The target was an anti-sigma factor antagonist from Anaerotignum.

Target sequence: MELKFLKRNRTLIIKIDGEIDHHTCEVLRGETDRAFEKMGGKNIIFRMGGVSFMDSSGIGAIIGRYKNIQRLGGRIAVAEANERVEQIFRLSAMQSLIPSFPNIDLALEYVEGGKN

Starting nanobody, numbered sequentially along the chain: QVQLQESGGGLVQAGGSLRLSCAAAGRGFSDYNMGWFRQAPGKEREFVGTMLVLIDLTYYADSVKGRFIISRDNAKNTVYLQMNSLKPEDTAVYYCAAFRSDRRTRTVEVYWGQGTQVTVSS

Folding the sequences together gives this model.
Amino acid sequence: MELKFLKRNRTLIIKIDGEIDHHTCEVLRGETDRAFEKMGGKNIIFRMGGVSFMDSSGIGAIIGRYKNIQRLGGRIAVAEANERVEQIFRLSAMQSLIPSFPNIDLALEYVEGGKN
Amino acid sequence: QVQLQESGGGLVQAGGSLRLSCAAAGRGFSDYNMGWFRQAPGKEREFVGTMLVLIDLTYYADSVKGRFIISRDNAKNTVYLQMNSLKPEDTAVYYCAAFRSDRRTRTVEVYWGQGTQVTVSS
Repeated sequence: MELKFLKRNRTLIIKIDGEIDHHTCEVLRGETDRAFEKMGGKNIIFRMGGVSFMDSSGIGAIIGRYKNIQRLGGRIAVAEANERVEQIFRLSAMQSLIPSFPNIDLALEYVEGGKN
Repeated sequence: QVQLQESGGGLVQAGGSLRLSCAAAGRGFSDYNMGWFRQAPGKEREFVGTMLVLIDLTYYADSVKGRFIISRDNAKNTVYLQMNSLKPEDTAVYYCAAFRSDRRTRTVEVYWGQGTQVTVSS
């Protein structure tokens, strides 16, 4: 699993490549929390087009970040989800908590456009 | 393989309660996530609630939150949906699903029950 971080305005963009499971999930949590604390911001976008596998450990890591961001008054979104990610999201109804967008520009519009 | 059978549906007056059961056969299902879905006549199937086992997390659709409770009895290979304070808009066929990600195939393994009718009269 590889992670890349980019801050744009008030949003931390996290590009995830590879597998998200109970082993890599601890790295995802720690690196995301560290990057968010260091770089600042209010919102998070997960770019998931490069995710090759995800189980419910991965869903838990994303939901945990959602709870943290919501507590701070920010927004969270998923961008570029592939068919594997979309299948587990539909069965777990992840979209009831965290919206998904086909590209990063739409995700940015959502997380940054809901000011106040 | 997992085979699912829902039971416990029926007719109930508004404000009443029902408990649905989803029994698994074939093998144990303790490592499967469990979901409840429903479909009203002329409408698309909608999410009711899900229980994610690896992280011990349960969550619900806003329309049922606070009224419906999912529980699991692994000794009986059964998941339950306790439905309280029922409303006419809860009338639907209710389905359970068991699902998990399969690392070897990199796909999601999913099994559906056949459904049980719940009718709430006003």

All structures and binding outcomes here were computed rather than measured.

In trial 1, the binder bearing G28T/I55V/R106G was predicted to engage the target more tightly than the starting design did. In CDR3, R106 had formed a salt bridge with target E19 and a hydrogen bond with S52, whereas glycine only grazed F53 and R84. The backbone of binder V108 gained a hydrogen bond to target Q87, so the loop may have settled better without the long arginine. V55 in CDR2 kept contact with target G60 and added S57, while position 28 in CDR1 stayed off the interface. This became the working design.

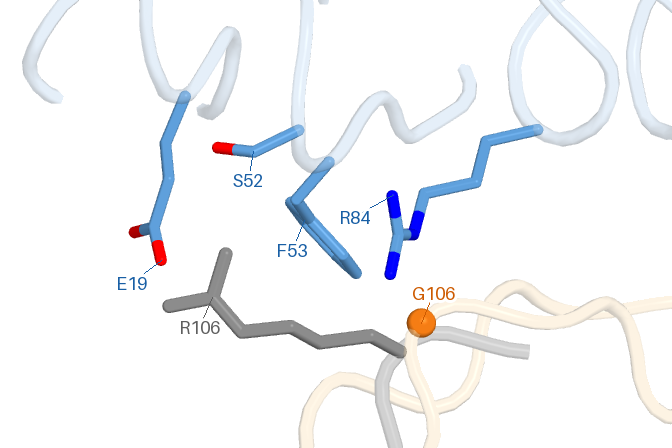
R106G near target E19, S52, F53 and R84, with the old side chain gray, the new one orange and target residues blue. Each close-up shows one of several predicted models, with close polar atoms joined by dashes; the description keeps to bonds found in a majority of the models.

Trial 2 made R103Y/V110I, which in silico lowered affinity sharply. R103 in CDR3 had formed salt bridges with target E19 and D21 and rested against F53, while V110 had touched target L91. No reliable bound model emerged. Tyrosine cannot pair charges with those acids, a plausible cost, though the extra bulk at 110 could also have mattered.

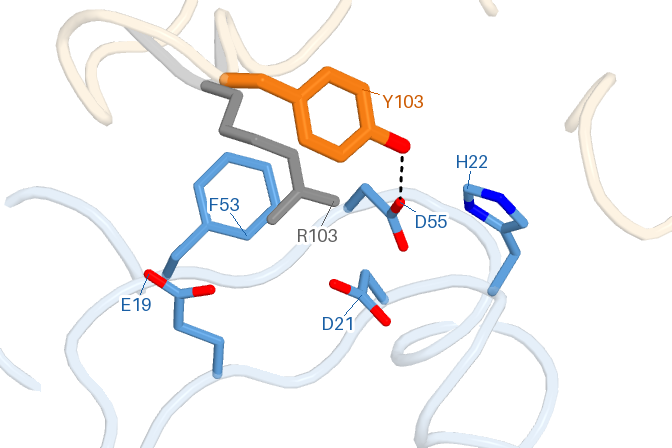
R103Y beside target E19, D21, F53 and D55.

Trial 3, L54Y/D102S, seemed binding-neutral in the model. Binder L54 in CDR2 had leaned on target D55, but tyrosine found no lasting partner. Position 102 in CDR3 only brushed target F53 with either side chain. Binder N33 also lost its hydrogen bond to target S56, so neither that bond nor the leucine contact looked essential. The working design stayed unchanged.

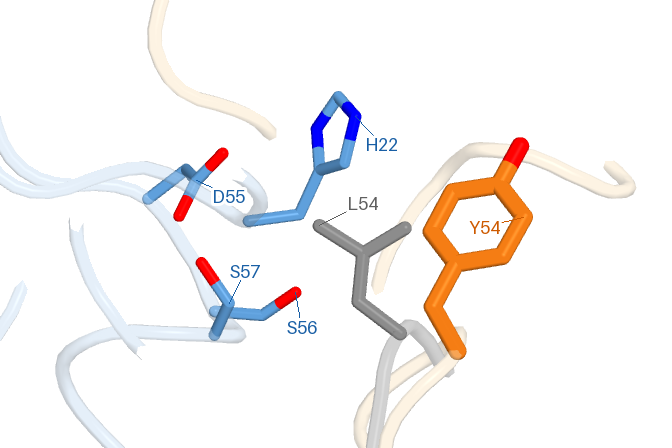
L54Y near target H22, D55, S56 and S57.

What trial 4's L54G/V108Y/E109Q/V110G did to predicted binding was improve it. V108 had touched target Q87, I88 and L91. Tyrosine kept those neighbors, extended to F53 and R84, and hydrogen-bonded to the backbone of M54 in place of the bond to Q87. A ring with a polar tip suits such a site, where hydrophobic helix residues adjoin an accessible loop backbone. G54 made no lasting contact, and Q109 and G110 only skimmed target L91.

Elsewhere, binder F37 reached target A93, F99 reached I59, and the V53 backbone bonded to S56, which lost its contacts with binder N33 and L52. Y108 was the likeliest contributor, although it was not tested alone. All four substitutions entered the working design.

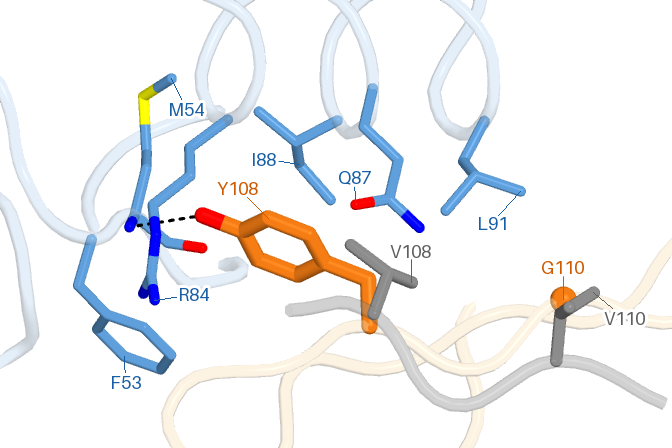
V108Y and V110G with target F53, M54, R84, Q87, I88 and L91.

Relative to the working design, L57I/G106N in trial 5 seemed to favor complex formation in the prediction. I57 in CDR2 lay against target G60 and I63 just as leucine had. The visible difference was at 106, where glycine's glancing contacts gave way to hydrogen bonds with target R84 from both the backbone and side chain of asparagine. A short, neutral amide can accept a bond from arginine without the repulsion another positive residue might meet. Both substitutions were carried forward.

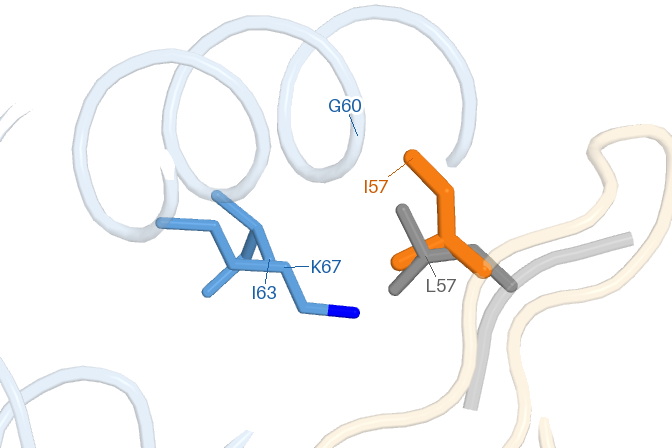
L57I against target G60, I63 and K67.

In trial 6, the binder bearing Y59V/F99I/Y108F was predicted to engage the target far less tightly than the working design did. Y59 in CDR2 had covered target I63 and L97 and bonded to the S92 backbone, while F99 in CDR3 had sat among target I59, I88, L91 and S92. The substitutions removed both rings and the hydroxyl of Y108, and the complex could not be modelled with confidence. Hydrophobic character alone apparently did not replace this combination of shape and hydrogen bonding.

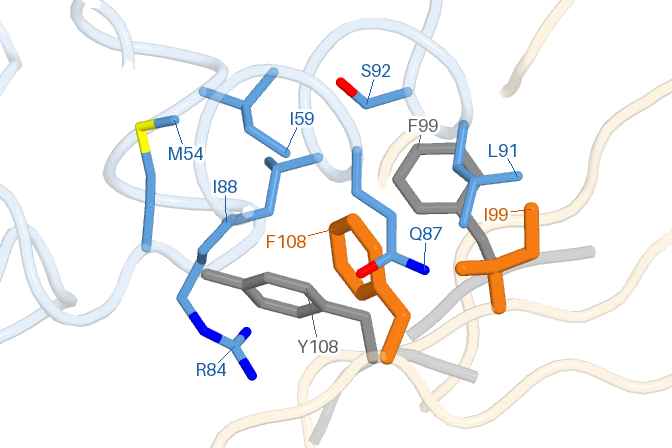
Y108F and F99I among target M54, I59, I88, L91 and S92.

Trial 7 made N33Y/Y59W/F99N, which in silico cut affinity substantially. Y33 in CDR1 reached target S56, I59 and S92, where asparagine had only grazed S56. W59 kept tyrosine's contacts and added a bond to the target A93 backbone. However, N99 retained only a faint touch on target L91, binder Y108 lost F53 and M54, and the V53 bond to S56 disappeared. Added contacts nearby probably could not make up for a small polar residue in the hydrophobic center.

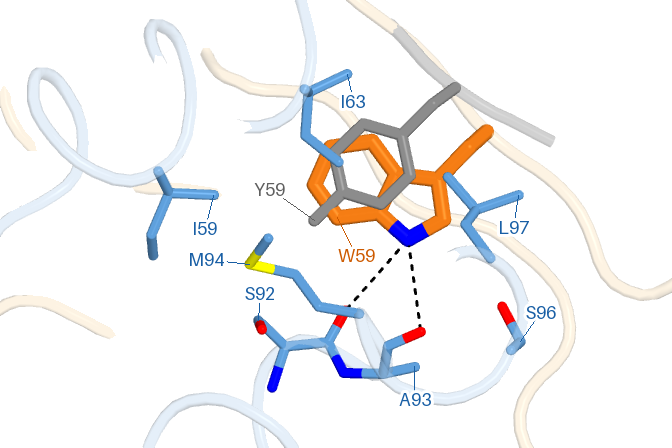
Y59W with target I63, S92, A93 and L97.

Trial 8, N33T/S101I/D102F/R103S, seemed to hurt predicted binding badly. S101 in CDR3 had nestled against target F53 and D55 and bonded to the M54 backbone, and R103 had paired with target D21. Isoleucine has no hydroxyl and serine no charge, so both polar anchors were at risk. Binder positions 33 and 102 had made only light contact, but with no trustworthy pose the cause remained open.

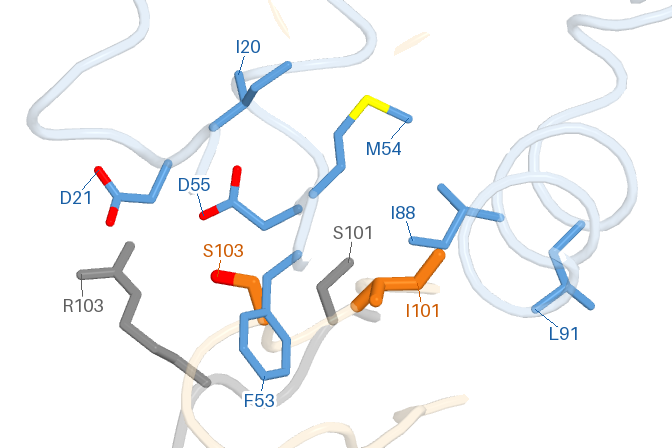
R103S and S101I near target D21, F53, M54 and D55.

What trial 9's L52S/V55Q did to predicted binding was reduce it greatly. Binder L52 had rested on target I59, and V55 had by now only skimmed S56 and S57. Neither polar replacement held a contact, and the nanobody adopted a different pose. The leucine may have helped fix CDR2 against that helix, although the pair was never separated.

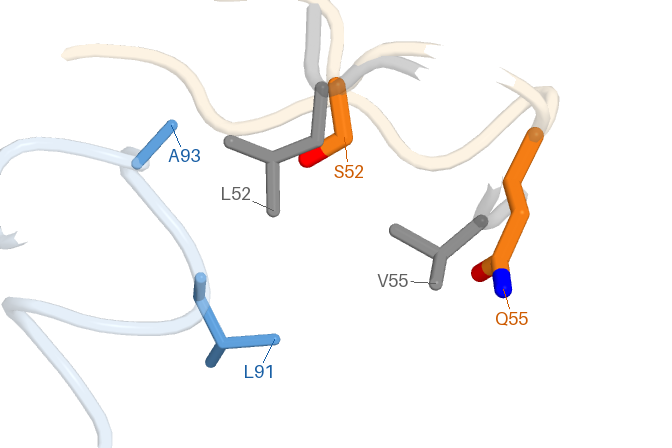
L52S and V55Q, with the old binder laid onto the new pose and target L91 and A93 drawn.

Relative to the working design, S101N/T107S in trial 10 seemed to strongly disfavor the modelled complex. N101 kept the bond to the target M54 backbone and contact with F53 but lost D55, and S107 gave up threonine's light touch on target R84. The effects spread: binder Y108 lost F53 and its own bond to M54, and F99 lost I59. Since residues 101 and 108 had bonded to the same target residue, even a modestly larger side chain at 101 may have displaced the tyrosine.

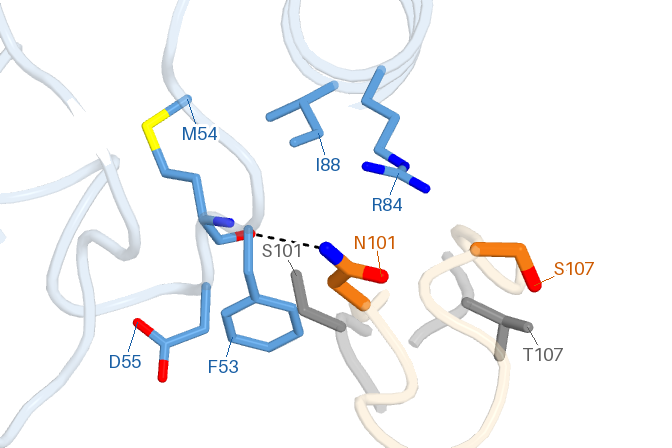
S101N and T107S near target F53, M54, D55 and R84.

In trial 11, the binder bearing V55N/T58E was predicted to engage the target about as tightly as the working design did. N55 dropped valine's marginal contacts with target S56 and S57. Position 58 bonded to target K67 through its backbone, which glutamate did equally well, and the new charge formed no salt bridge. Neither substitution was kept. The tolerance for a polar residue at 55 also pointed toward L52S as the likelier problem in trial 9.

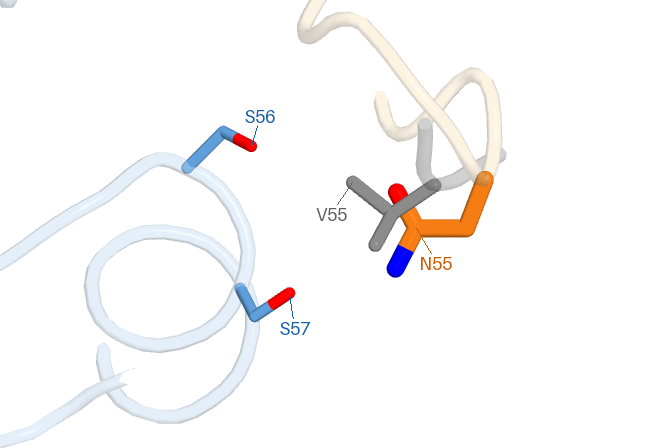
V55N beside target S56 and S57.

Trial 12 made I57T/T58L/F99L/D102Y, which in silico lowered affinity steeply. No dependable pose was found. Threonine offered less hydrophobic surface than binder I57 had presented to target G60 and I63, and leucine lacked the broad ring of F99. Either could have mattered, as could L58 at the site of the backbone bond to target K67, or the bulky Y102 where aspartate had grazed target F53.

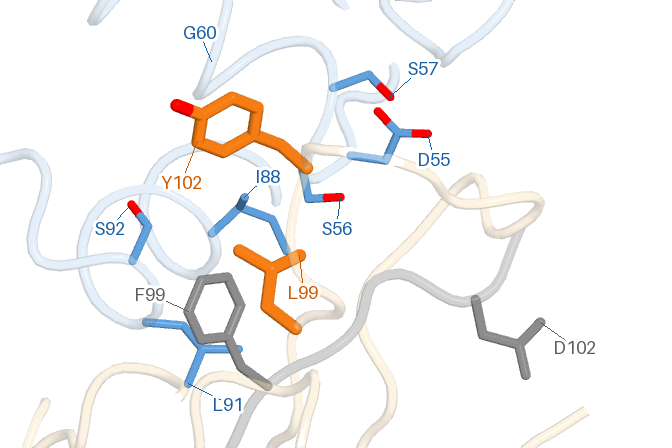
F99L and D102Y with target D55, S56, I88, L91 and S92.

Trial 13, Y59L/F99Y/Y108M, seemed to hurt modelled binding severely. L59 touched target I63 and K67 but lost L97 and the S92 backbone bond. Y99 kept target L91 and S92 but not I59 or I88, perhaps because its hydroxyl fitted poorly among them. M108 resembled the earlier valine, contacting target Q87, I88 and L91 without reaching the F53–M54 loop. Binder N106 gained packing against target R84, but I57 lost I63 and T58 lost K67.

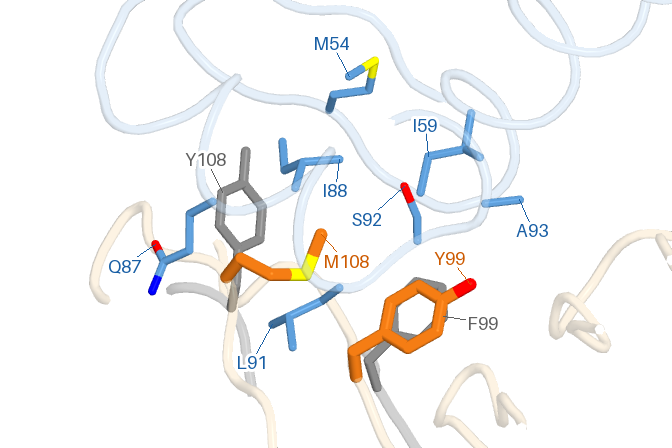
Y108M and F99Y among target M54, I59, Q87, I88, L91 and S92.

What trial 14's R103A/T107Y/Y108N/G110W did to predicted binding was reduce it heavily. A103 kept target F53 but lost the D21 salt bridge, and N108 retained only L91 from tyrosine's wide footprint. W110 made fuller contact with target L91 than glycine had, while Y107 found no partner. Binder F99 also lost target I59 and I88, and S101 lost its M54 bond. Bulk added at the edge apparently did not compensate for a loosened center.

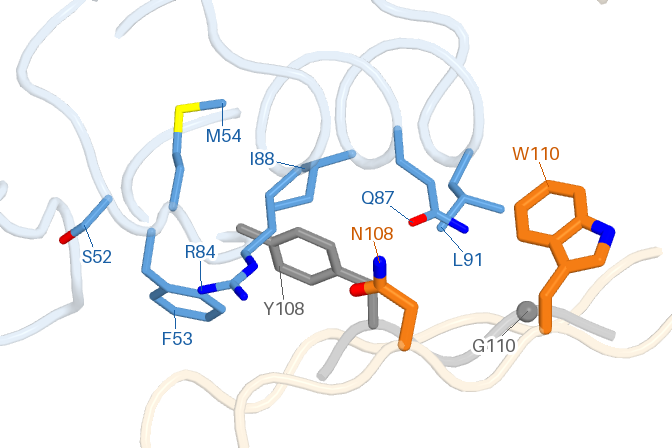
Y108N and G110W with target F53, M54, R84, I88 and L91.

Relative to the working design, V53F/N106D in trial 15 seemed to strongly disfavor complex formation in the prediction. Binder F53 kept valine's backbone bond to target S56, and D106 replaced asparagine's hydrogen bonds with a salt bridge to target R84. Meanwhile, binder F99 lost target I59 and Y108 lost target F53. These modest changes did not fully explain so large a drop, though an exposed salt bridge often gains little because both charges must shed water.

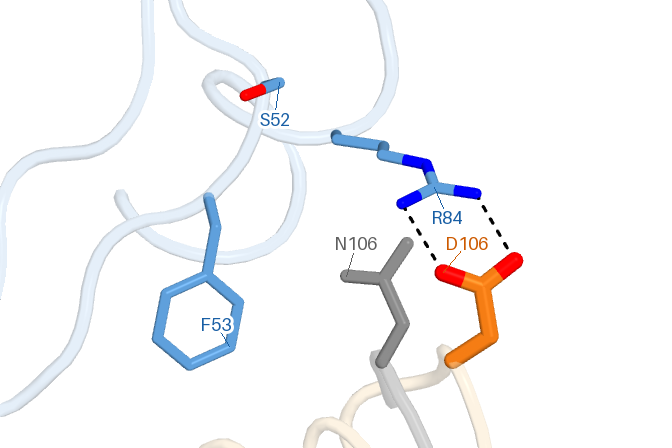
N106D near target S52, F53 and R84.

In trial 16, the binder bearing T58V/S101R/Q109N was predicted to engage the target much less tightly than the working design did. It gave no credible bound structure. Binder T58 had used its backbone to reach target K67, and Q109 had merely brushed L91. That made S101R the main suspect, since a long charged side chain replaced the serine tucked against target F53, M54 and D55.

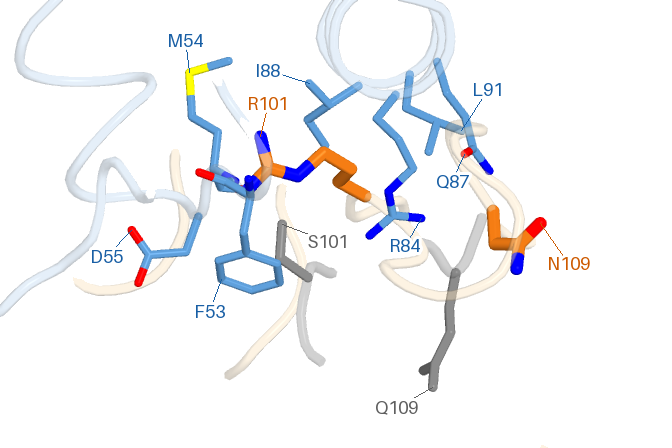
S101R and Q109N, laid onto the earlier design's pose, with target F53, M54, D55 and L91.

Trial 17 made F99E/D102E/N106L/Y108K, which in silico lowered affinity drastically. The variant could not be placed reliably on the target. Charges replaced the two rings that had covered target I88 and L91, and burying them there would probably be costly. Leucine at 106 also removed the amide that had bonded to target R84, while D102E was a conservative change at a peripheral position.

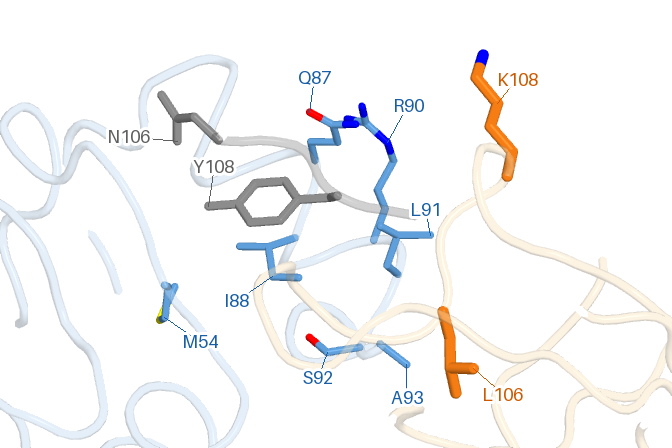
Y108K and N106L, laid onto the earlier design's pose, with target M54, Q87, I88 and L91.

The best design overall came from trial 5 and carried G28T/L54G/I55V/L57I/R106N/V108Y/E109Q/V110G. It was predicted to bind far better than the start, with a confidently modelled interface.

Final sequence: QVQLQESGGGLVQAGGSLRLSCAAAGRTFSDYNMGWFRQAPGKEREFVGTMLVGVDITYYADSVKGRFIISRDNAKNTVYLQMNSLKPEDTAVYYCAAFRSDRRTNTYQGYWGQGTQVTVSS

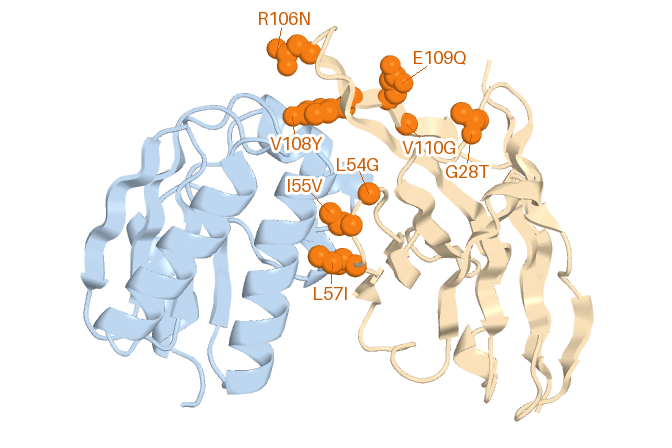
The whole final complex, with the target pale blue, the binder pale orange and side chains that differ from the start as orange spheres.

The predictions favored aromatic cover for the target's hydrophobic helix faces. Binder F99 sat among target I59, I88 and L91, Y108 bridged from I88 and L91 to the F53–M54 loop, and Y59 covered I63 and L97 while bonding to the S92 backbone. Around them, aliphatic L52 and I57 met target I59, G60 and I63, and framework F37 and F47 met A93.

The favored polar partners were a small serine at binder 101 for the target M54 backbone, arginine at 103 for D21, and asparagine at 106 for R84. Binder 53 and 58 contributed backbone bonds to target S56 and K67, while 54, 55 and 58 tolerated quite different side chains.

The models argued against replacing the rings at 59, 99 and 108, enlarging 101, removing the charge at 103, or making 52 polar. Each such change came with other substitutions, so these cautions remained inferences. New salt bridges or extra peripheral bulk did not rescue predicted binding in variants where F99 and Y108 had lost contacts.